Interviewer: The target is a winged helix-turn-helix domain-containing protein from Bacteroidales: MDKEQIGELAGIIWRTLNEKGKLSFEALLHETMLDSESVSTAIGWLAREDKIRFDEQNGITAFYVYHERYY

The starting binder is an antibody Fv: VH: EVQLVESGGGLVQPGGSLRLSCAASEFSVSVYPMSWVRQAPGKGLEWVSVIWDNGNTNYADSVKGRFTISRDNSKNTLYLQMNSLRAEDTGVYYCARLGRVLGSYWGQGTLVTVSS VL: DIQMTQSPSSLSASVGDRVTITCQASQDISSYLNWYQQKPGKAPKLLIFDATKLQTGVPSRFSASGSGTDFTFTISSLQPEDIATYYCHQLNEAPYTFGQGTRLEIK

The two are predicted to dock like this:
Amino acid sequence: MDKEQIGELAGIIWRTLNEKGKLSFEALLHETMLDSESVSTAIGWLAREDKIRFDEQNGITAFYVYHERYY
Amino acid sequence: EVQLVESGGGLVQPGGSLRLSCAASEFSVSVYPMSWVRQAPGKGLEWVSVIWDNGNTNYADSVKGRFTISRDNSKNTLYLQMNSLRAEDTGVYYCARLGRVLGSYWGQGTLVTVSS
Amino acid sequence: DIQMTQSPSSLSASVGDRVTITCQASQDISSYLNWYQQKPGKAPKLLIFDATKLQTGVPSRFSASGSGTDFTFTISSLQPEDIATYYCHQLNEAPYTFGQGTRLEIK
Repeated sequence: MDKEQIGELAGIIWRTLNEKGKLSFEALLHETMLDSESVSTAIGWLAREDKIRFDEQNGITAFYVYHERYY
Repeated sequence: EVQLVESGGGLVQPGGSLRLSCAASEFSVSVYPMSWVRQAPGKGLEWVSVIWDNGNTNYADSVKGRFTISRDNSKNTLYLQMNSLRAEDTGVYYCARLGRVLGSYWGQGTLVTVSS
Repeated sequence: DIQMTQSPSSLSASVGDRVTITCQASQDISSYLNWYQQKPGKAPKLLIFDATKLQTGVPSRFSASGSGTDFTFTISSLQPEDIATYYCHQLNEAPYTFGQGTRLEIK
């Protein structure tokens, strides 16, 4: 898996979150039909680029799309 | 634009073998689950096989043990190796990127005819 | 294996009619259902994905609803170019089975 493929995976996860809203890791696996390694890699990429945020409730982490907003 | 182009179809005798190819453009075949779907003349669509992004595979019972799905990531190409062909395997074979939330994409199909 | 039962198997309607096709899954498939149009000699064309979402470029006269086991596909005002066979397709679990198809003709 090279950088281009990781970027492609990141795009898939970002579009899925943008379309479906906040999703857990398990929900992302179901919605994208992708393996856990692919989803984890994309999440790491998106987090590094500050494109998503993490929300944790009762030990369950969910992800959502981060957009810049006016003050 | 996403494109899938199948090739390798033809006439083959029962018991014979054939390898289908599907060249993909505008996306990497290794990143998405990739499938084969077939259609017998005048009949409905039948899902045949999938290769997942992790390389695992699934098959319809009707082809299990005779067909093998694979890919070559360097050529961005999906394959279906068909062995021990039977008359009921006759049909148009489609390459597809099947998706839930992101939609699905299909090639034009390639005809396989299994006849004496 | 999930069985997809599509109704009717064929139907004939006039231009301008409202057309409805149903699909029933043998078990809960959530929203993981696509609708396809296929014209003779052509590959299937995706019309609806994720049960209700219209694919880009598909006319707004096409719509769909449902979740779980019962799904409905509608053409609000039938056009001559809508002559085709229509398929539902579940993507909940492999084998990713299709409905048997609905052949639509114009009277």

Where do they meet?

Designer: H: and L: mark the antibody's heavy and light chains, each numbered sequentially; unprefixed residues are the target's. CDR-H1 lies against helical residues Gln5, Glu8, Leu9 and Ile12, while CDR-H2 meets the loop from Met33 to Asp35. CDR-H3 and the light chain share the region around Lys20 and Glu31. All structures and outcomes here are computed, not measured.

Interviewer: The first step combines H:N54Y, H:V101N and H:L102Y. How does it rank against the start?

Designer: H:Asn54 hydrogen-bonds to Asp35, H:Val101 rests against Thr16 and Lys20, and H:Leu102 touches Ile12. The variant is predicted far below the start, which remains the current lead. No reliable pose emerges, so the cause is unclear.

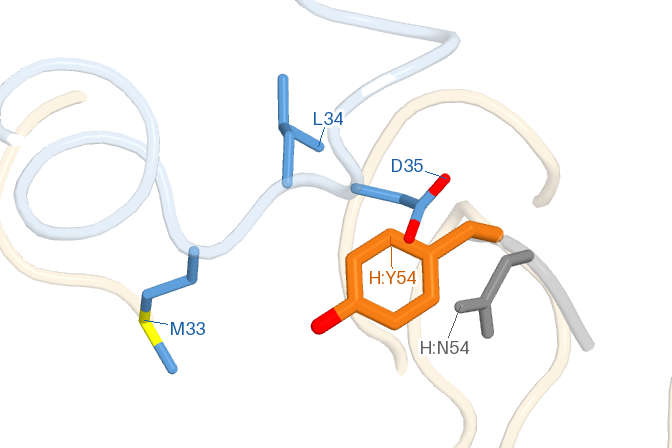
H:N54Y overlaid on the earlier pose, with the old side chain gray, the new orange, and target residues Met33, Leu34 and Asp35 blue. Here and below, any dashes link polar atoms that lie close in one sampled model; the text goes by what most predictions agree on, which may be fewer bonds.

Interviewer: Is H:L98D with L:D50E an improvement?

Designer: H:Leu98 grazes Met33, and L:Asp50 forms a salt bridge with Lys20, close to Glu31. The prediction is a large step backward, with no dependable pose. A charge near hydrophobic Met33 may be costly, or the longer glutamate may fit poorly.

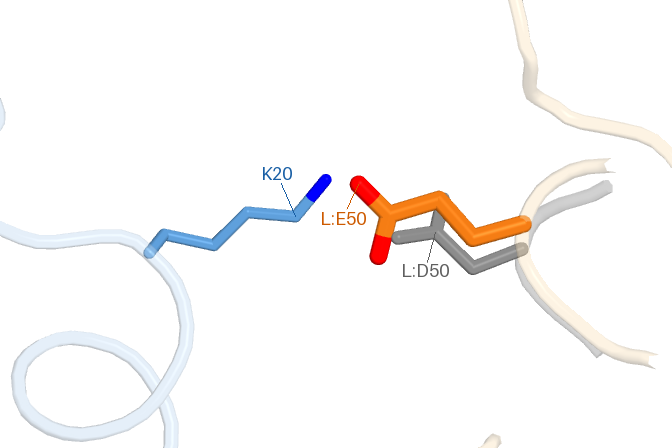
L:D50E overlaid on the earlier pose beside Lys20.

Interviewer: Is the effect of H:L98F with H:V101N positive, negative or null?

Designer: The leucine skims Met33, and the valine contacts Thr16 and Lys20. The modelled effect is negative. H:Phe98 still only skims Met33, while H:Asn101 hydrogen-bonds to Thr16 and the Glu31 backbone. H:Pro33 shifts from Met33 to Leu34. The new bonds may not repay the disturbed packing.

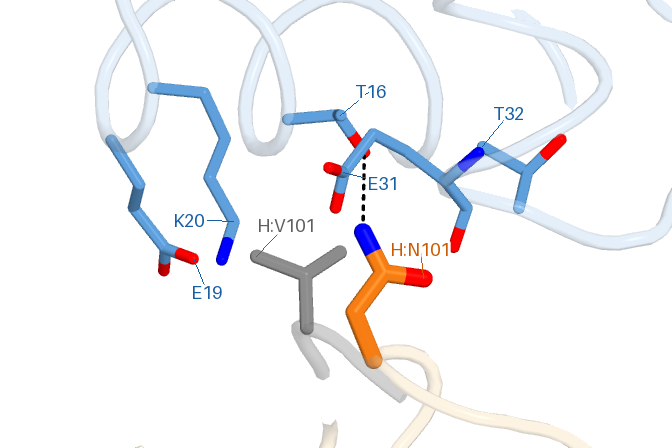
H:V101N among Thr16, Lys20 and Glu31.

Interviewer: Do L:S31N and L:Y32T gain affinity?

Designer: L:Ser31 scarcely reaches Lys20, while L:Tyr32 lies against Glu31 and hydrogen-bonds to it. Predicted affinity falls sharply, and the pose is uncertain. Threonine probably lacks the ring's reach, though neither mutation is isolated.

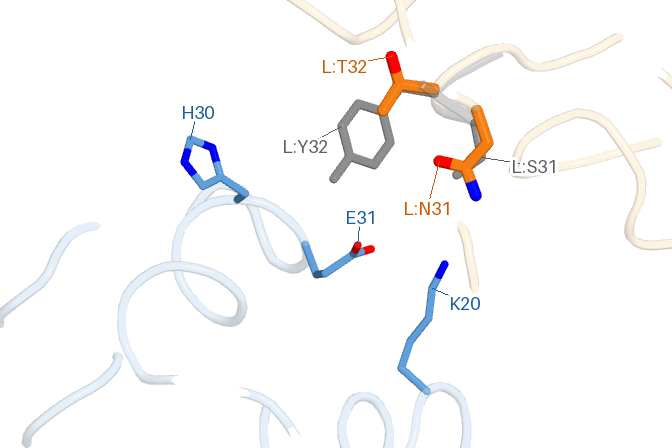
L:Y32T and L:S31N overlaid on the earlier pose near Lys20, His30 and Glu31.

Interviewer: What do H:V101N and L:Y96W do to affinity?

Designer: H:Val101 sits against Thr16 and Lys20, and L:Tyr96 against Met33. The pair reduces computed affinity. H:Asn101 hydrogen-bonds to Lys20 and Glu31, and L:Trp96 keeps Met33. However, H:Pro33 and H:Trp52 lose Met33, and L:Tyr32 loses its Glu31 bond. Again, new polar contacts seem to come at their neighbours' expense.

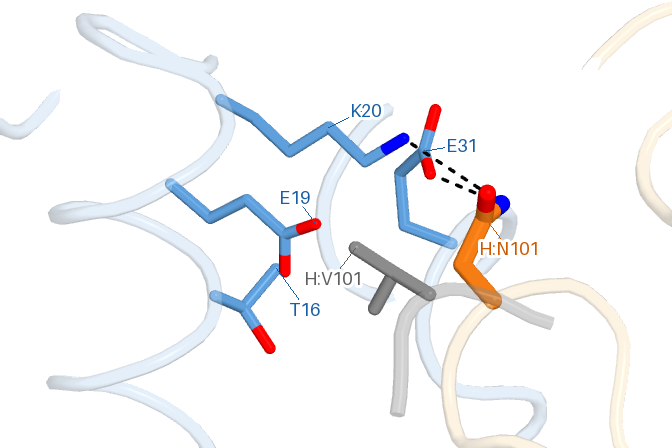
H:V101N with Thr16, Glu19, Lys20 and Glu31.

Interviewer: How do H:F27Q and H:Y32D affect recognition?

Designer: H:Phe27 brushes Glu8, and H:Tyr32 covers Glu8 and Ile12. Recognition is predicted to suffer badly, without a trustworthy pose. Aspartate would plausibly uncover Ile12 and repel Glu8.

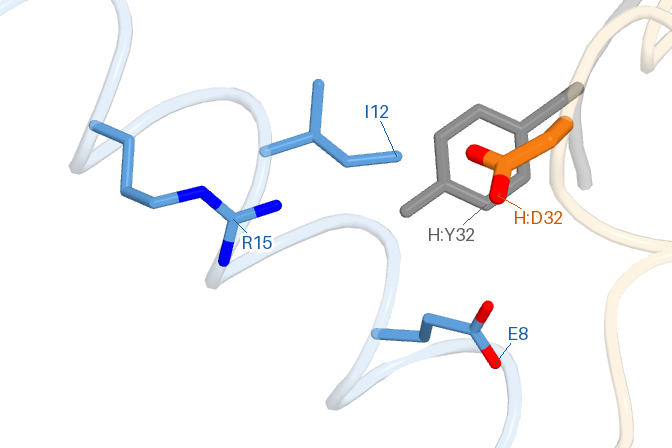
H:Y32D overlaid on the earlier pose near Glu8, Ile12 and Arg15.

Interviewer: Where does H:S28T with H:D53N rank?

Designer: H:Ser28 hydrogen-bonds to Glu8. H:Asp53 touches Leu34 and Asp35, bonding to the Asp35 backbone and Ser38. The variant ranks above the start in the predictions and becomes the current lead. Both replacements keep those bonds; H:Tyr32 gains one to Glu8, while H:Asn54 loses its bond to Asp35. Neutral H:Asn53 may sit more comfortably beside acidic Asp35, although the threonine could also contribute.

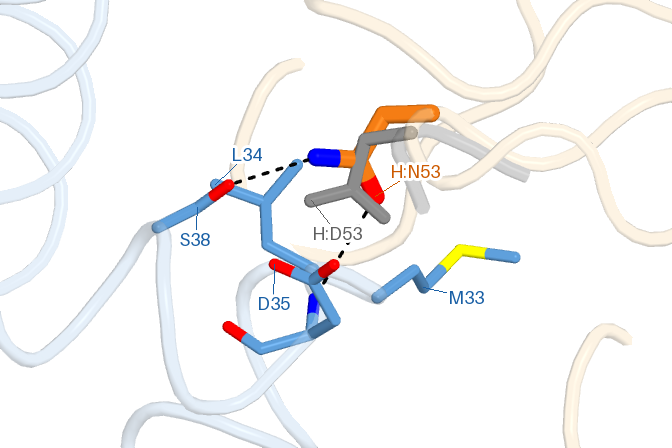
H:D53N beside Leu34, Asp35 and Ser38.

Interviewer: Do H:R100I, L:F49Y and L:D50Y improve on that?

Designer: H:Arg100 bonds to the His30 backbone and lies along His30, Glu31 and Met33. Framework residue L:Phe49 grazes Glu19, and L:Asp50 pairs with Lys20. This is a large predicted setback, with no reliable pose. Neither isoleucine nor tyrosine can reproduce the charged side chain it replaces, which may explain it.

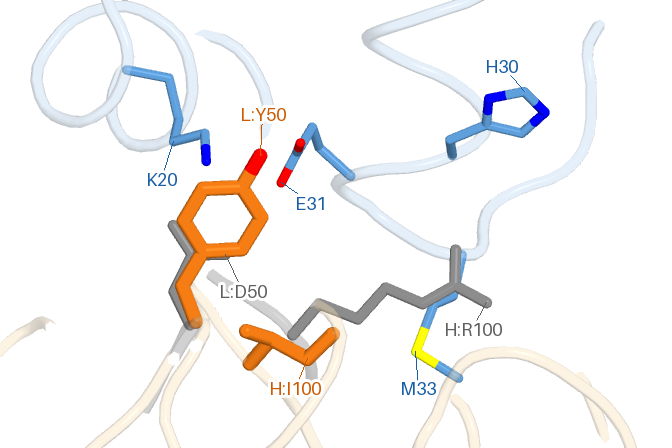
H:R100I and L:D50Y overlaid on the earlier pose near Lys20, His30, Glu31 and Met33.

Interviewer: Which way do H:W52R, L:Y32N and L:Y96I move affinity?

Designer: H:Trp52 and L:Tyr96 both contact Met33, and L:Tyr32 holds Glu31. The computed effect is strongly negative. H:Arg52 hardly reaches Met33, L:Asn32 only skims His30 and Glu31, and L:Ile96 makes no lasting contact. Removing these rings together probably strips away too much packing.

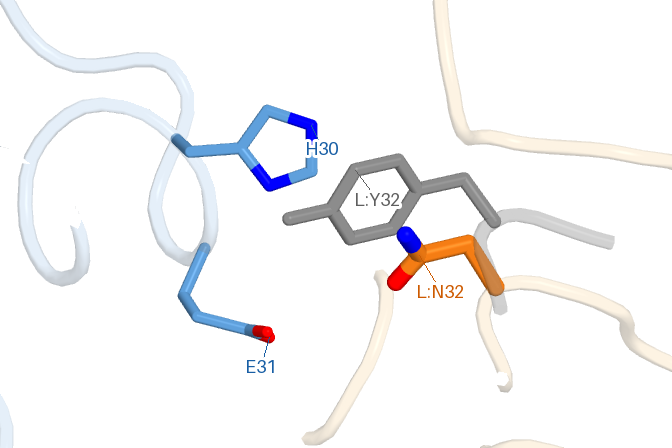
L:Y32N beside His30 and Glu31.

Interviewer: Is there an affinity gain from H:T28R with L:S31D?

Designer: H:Thr28 bonds to Glu8 through backbone and side chain, and L:Ser31 brushes Lys20. Expected affinity drops steeply. H:Arg28 forms salt bridges with Asp2 and Glu8, but H:Tyr32 loses Glu8, and L:Asp31 finds no steady partner. Exposed salt bridges may be poor substitutes for the close hydrogen bonding around Glu8.

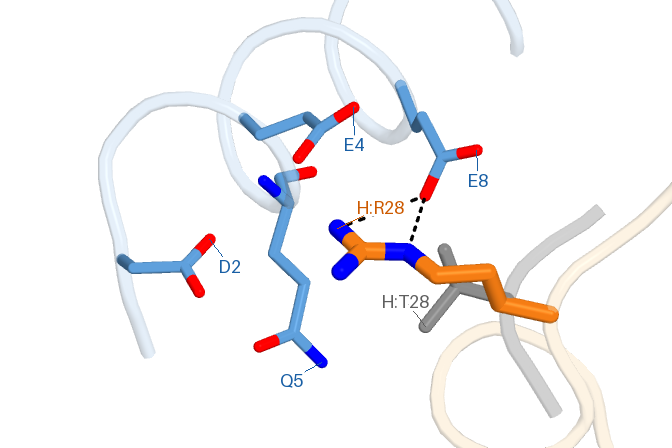
H:T28R with Asp2, Glu4, Gln5 and Glu8.

Interviewer: What do H:S30G and H:R100Y do to binding?

Designer: H:Ser30 hydrogen-bonds to Gln5, while H:Arg100 spans His30, Glu31 and Met33. They greatly weaken modelled binding and leave the pose unresolved. Glycine may loosen CDR-H1, or a rigid ring may be unable to follow arginine's path.

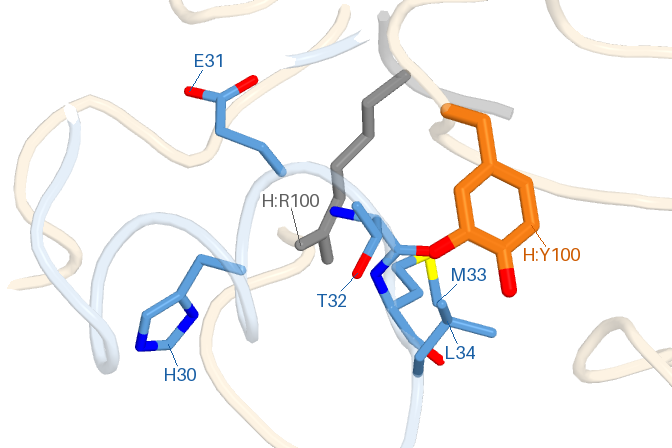
H:R100Y near His30, Glu31 and Met33.

Interviewer: How does recognition respond to H:R100K with H:V101T?

Designer: In the current lead, H:Arg100 bonds to the His30 backbone, and H:Val101 touches Thr16, Glu19, Lys20 and Glu31. Predicted recognition is essentially the same, so neither mutation is kept. H:Lys100 retains the backbone bond and adds one to the His30 side chain. H:Thr101 keeps most of the packing and bonds to Glu31. Preserving a long cation and a branched shape appears sufficient.

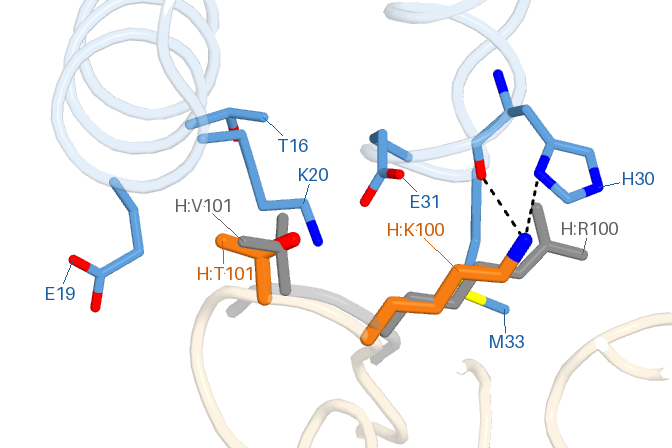
H:V101T and H:R100K with Thr16, Lys20, His30 and Glu31.

Interviewer: How does the combination of H:R100I, L:F49I, L:D50S and L:L91F rank?

Designer: H:Arg100 holds His30, and L:Asp50 pairs with Lys20. L:Phe49 and L:Leu91 lightly touch Glu19 and Met33, respectively. It is predicted far below the current lead. H:Ile100 contacts Thr32 and Met33, L:Ser50 bonds to Lys20 and Glu31, L:Phe91 meets His30, and L:Ile49 has no steady partner. That probably cannot replace the salt bridge, the arginine's bond and the H:Thr28 bonds to Glu8, which also disappear.

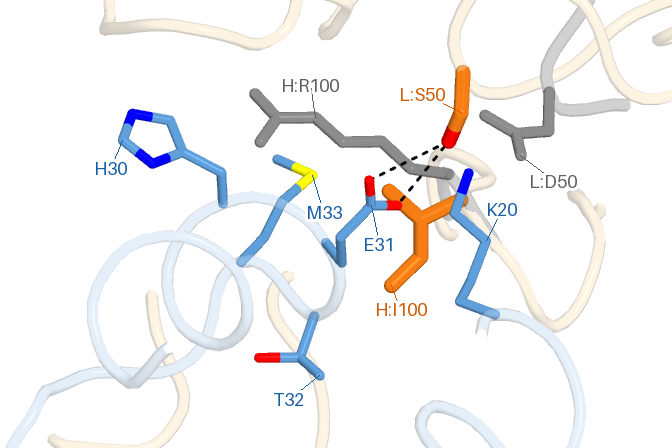
H:R100I and L:D50S with Lys20, Glu31, Thr32 and Met33.

Interviewer: Are H:W52L, H:G99S, H:V101I and L:T52S an improvement?

Designer: H:Trp52 rests on Met33, which H:Gly99 grazes. H:Val101 touches Thr16, Glu19, Lys20 and Glu31, while L:Thr52 has no stable contact. Yes, an improvement is predicted, and all four join the current lead. H:Ile101 contacts Thr16 and Lys20, H:Leu52 only brushes Met33, and neither serine engages the target. H:Leu102 gains Arg15, L:Tyr32 gains His30, and L:Asp50 no longer sits close to Glu31. Better neighbouring packing and less repulsion may explain it, but no single mutation can be credited.

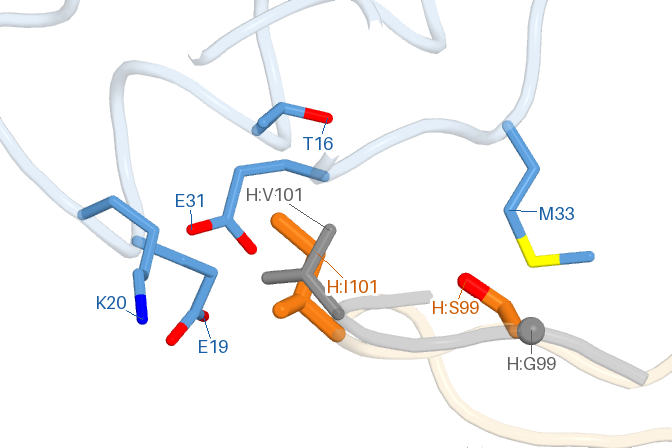
H:V101I and H:G99S with Thr16, Lys20, Glu31 and Met33.

Interviewer: Is the effect of H:Y32R, H:N53V and H:L102N positive, negative or null?

Designer: H:Tyr32 contacts Glu8 and Ile12, H:Asn53 bonds to the Asp35 backbone and Ser38, and H:Leu102 covers Ile12 and Arg15. The prediction is strongly negative. H:Arg32 keeps Ile12 but approaches positively charged Arg15, H:Val53 touches Asp35 without those bonds, and H:Asn102 makes only glancing contacts. Repulsion, lost bonds and lost packing could all contribute.

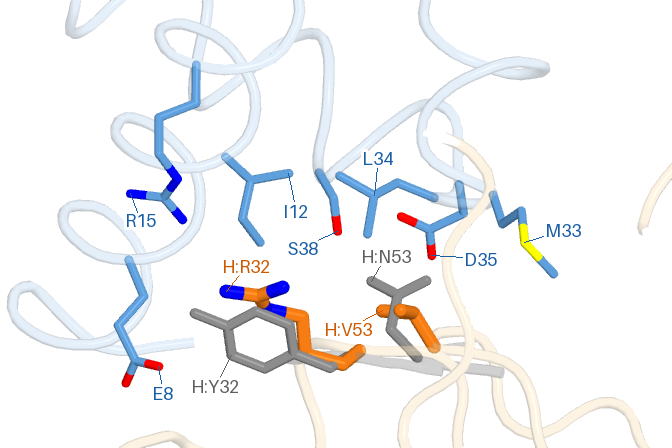
H:N53V and H:Y32R with Ile12, Arg15, Asp35 and Ser38.

Interviewer: Do H:F27R and H:L102W gain affinity?

Designer: H:Phe27 skims Glu8, and H:Leu102 lies against Ile12 and Arg15. Computed affinity is much reduced. H:Arg27 forms salt bridges with Asp2 and Glu4, and H:Trp102 contacts Ile12 and Thr32, but H:Thr28 loses its Glu8 bonds. Either replacement might pull CDR-H1 out of position.

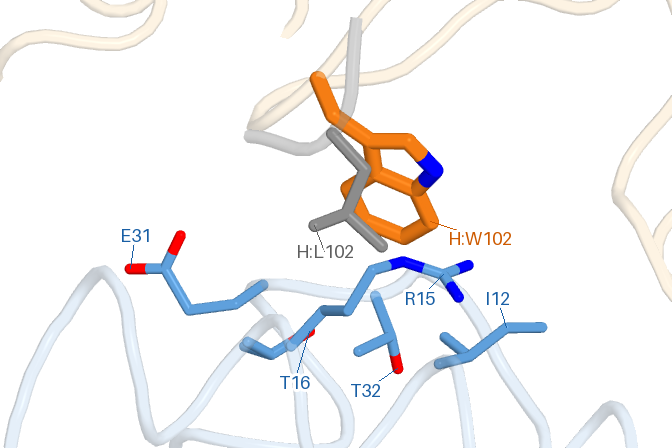
H:L102W among Ile12, Arg15 and Thr32.

Interviewer: What do H:L98A, H:S104F and L:A94I do to affinity?

Designer: None of these CDR-H3 and CDR-L3 residues steadily touches the target in the current lead. Together the mutations raise predicted affinity and are kept. The replacements make no steady contact either. Elsewhere, L:Ser31 gains a bond to Lys20 and L:Asp50 settles against it, while H:Tyr32 loses its Glu8 bond and H:Leu102 loses Ile12. The loops may be repositioned, but the contacts do not clearly explain the gain.

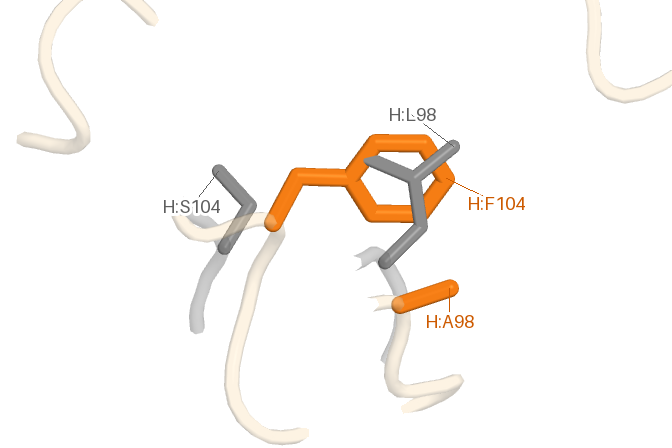
H:L98A and H:S104F, with no target residue close enough to draw.

Interviewer: Which design is best overall?

Designer: The one carrying H:S28T, H:W52L, H:D53N, H:L98A, H:G99S, H:V101I, H:S104F, L:T52S and L:A94I. It has a confidently modelled interface and is predicted to bind far better than the start: VH: EVQLVESGGGLVQPGGSLRLSCAASEFTVSVYPMSWVRQAPGKGLEWVSVILNNGNTNYADSVKGRFTISRDNSKNTLYLQMNSLRAEDTGVYYCARASRILGFYWGQGTLVTVSS VL: DIQMTQSPSSLSASVGDRVTITCQASQDISSYLNWYQQKPGKAPKLLIFDASKLQTGVPSRFSASGSGTDFTFTISSLQPEDIATYYCHQLNEIPYTFGQGTRLEIK

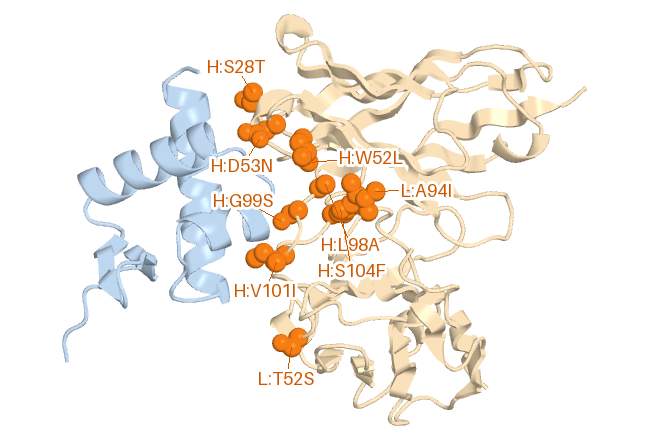
The final complex, with the target pale blue, the binder pale orange and side chains that differ from the start as orange spheres.

Interviewer: What does this target want from a binder?

Designer: Mutations come in groups here, so individual preferences are inferences. Along the helix bearing Glu8 and Ile12, the predictions favor a small hydroxyl side chain such as H:Thr28, the ring of H:Tyr32, and aliphatic H:Leu102 beside Arg15. At Asp35 and Ser38, they favor neutral, hydrogen-bonding H:Asn53. Met33 suits nonpolar surroundings from H:Pro33, H:Leu52 and L:Tyr96.

Around Lys20, His30 and Glu31, they favor arginine or lysine at H:100, a beta-branched residue such as H:Ile101, aromatic L:Tyr32 and the L:Asp50 salt bridge. Loop positions outside the contact surface can matter too.

They disfavor combinations with a charge at H:32, asparagine at H:101, an uncharged H:100, or several contacting rings removed at once. They also argue against adding salt bridges at the edge of the site when that costs the H:Thr28 hydrogen bonds to Glu8.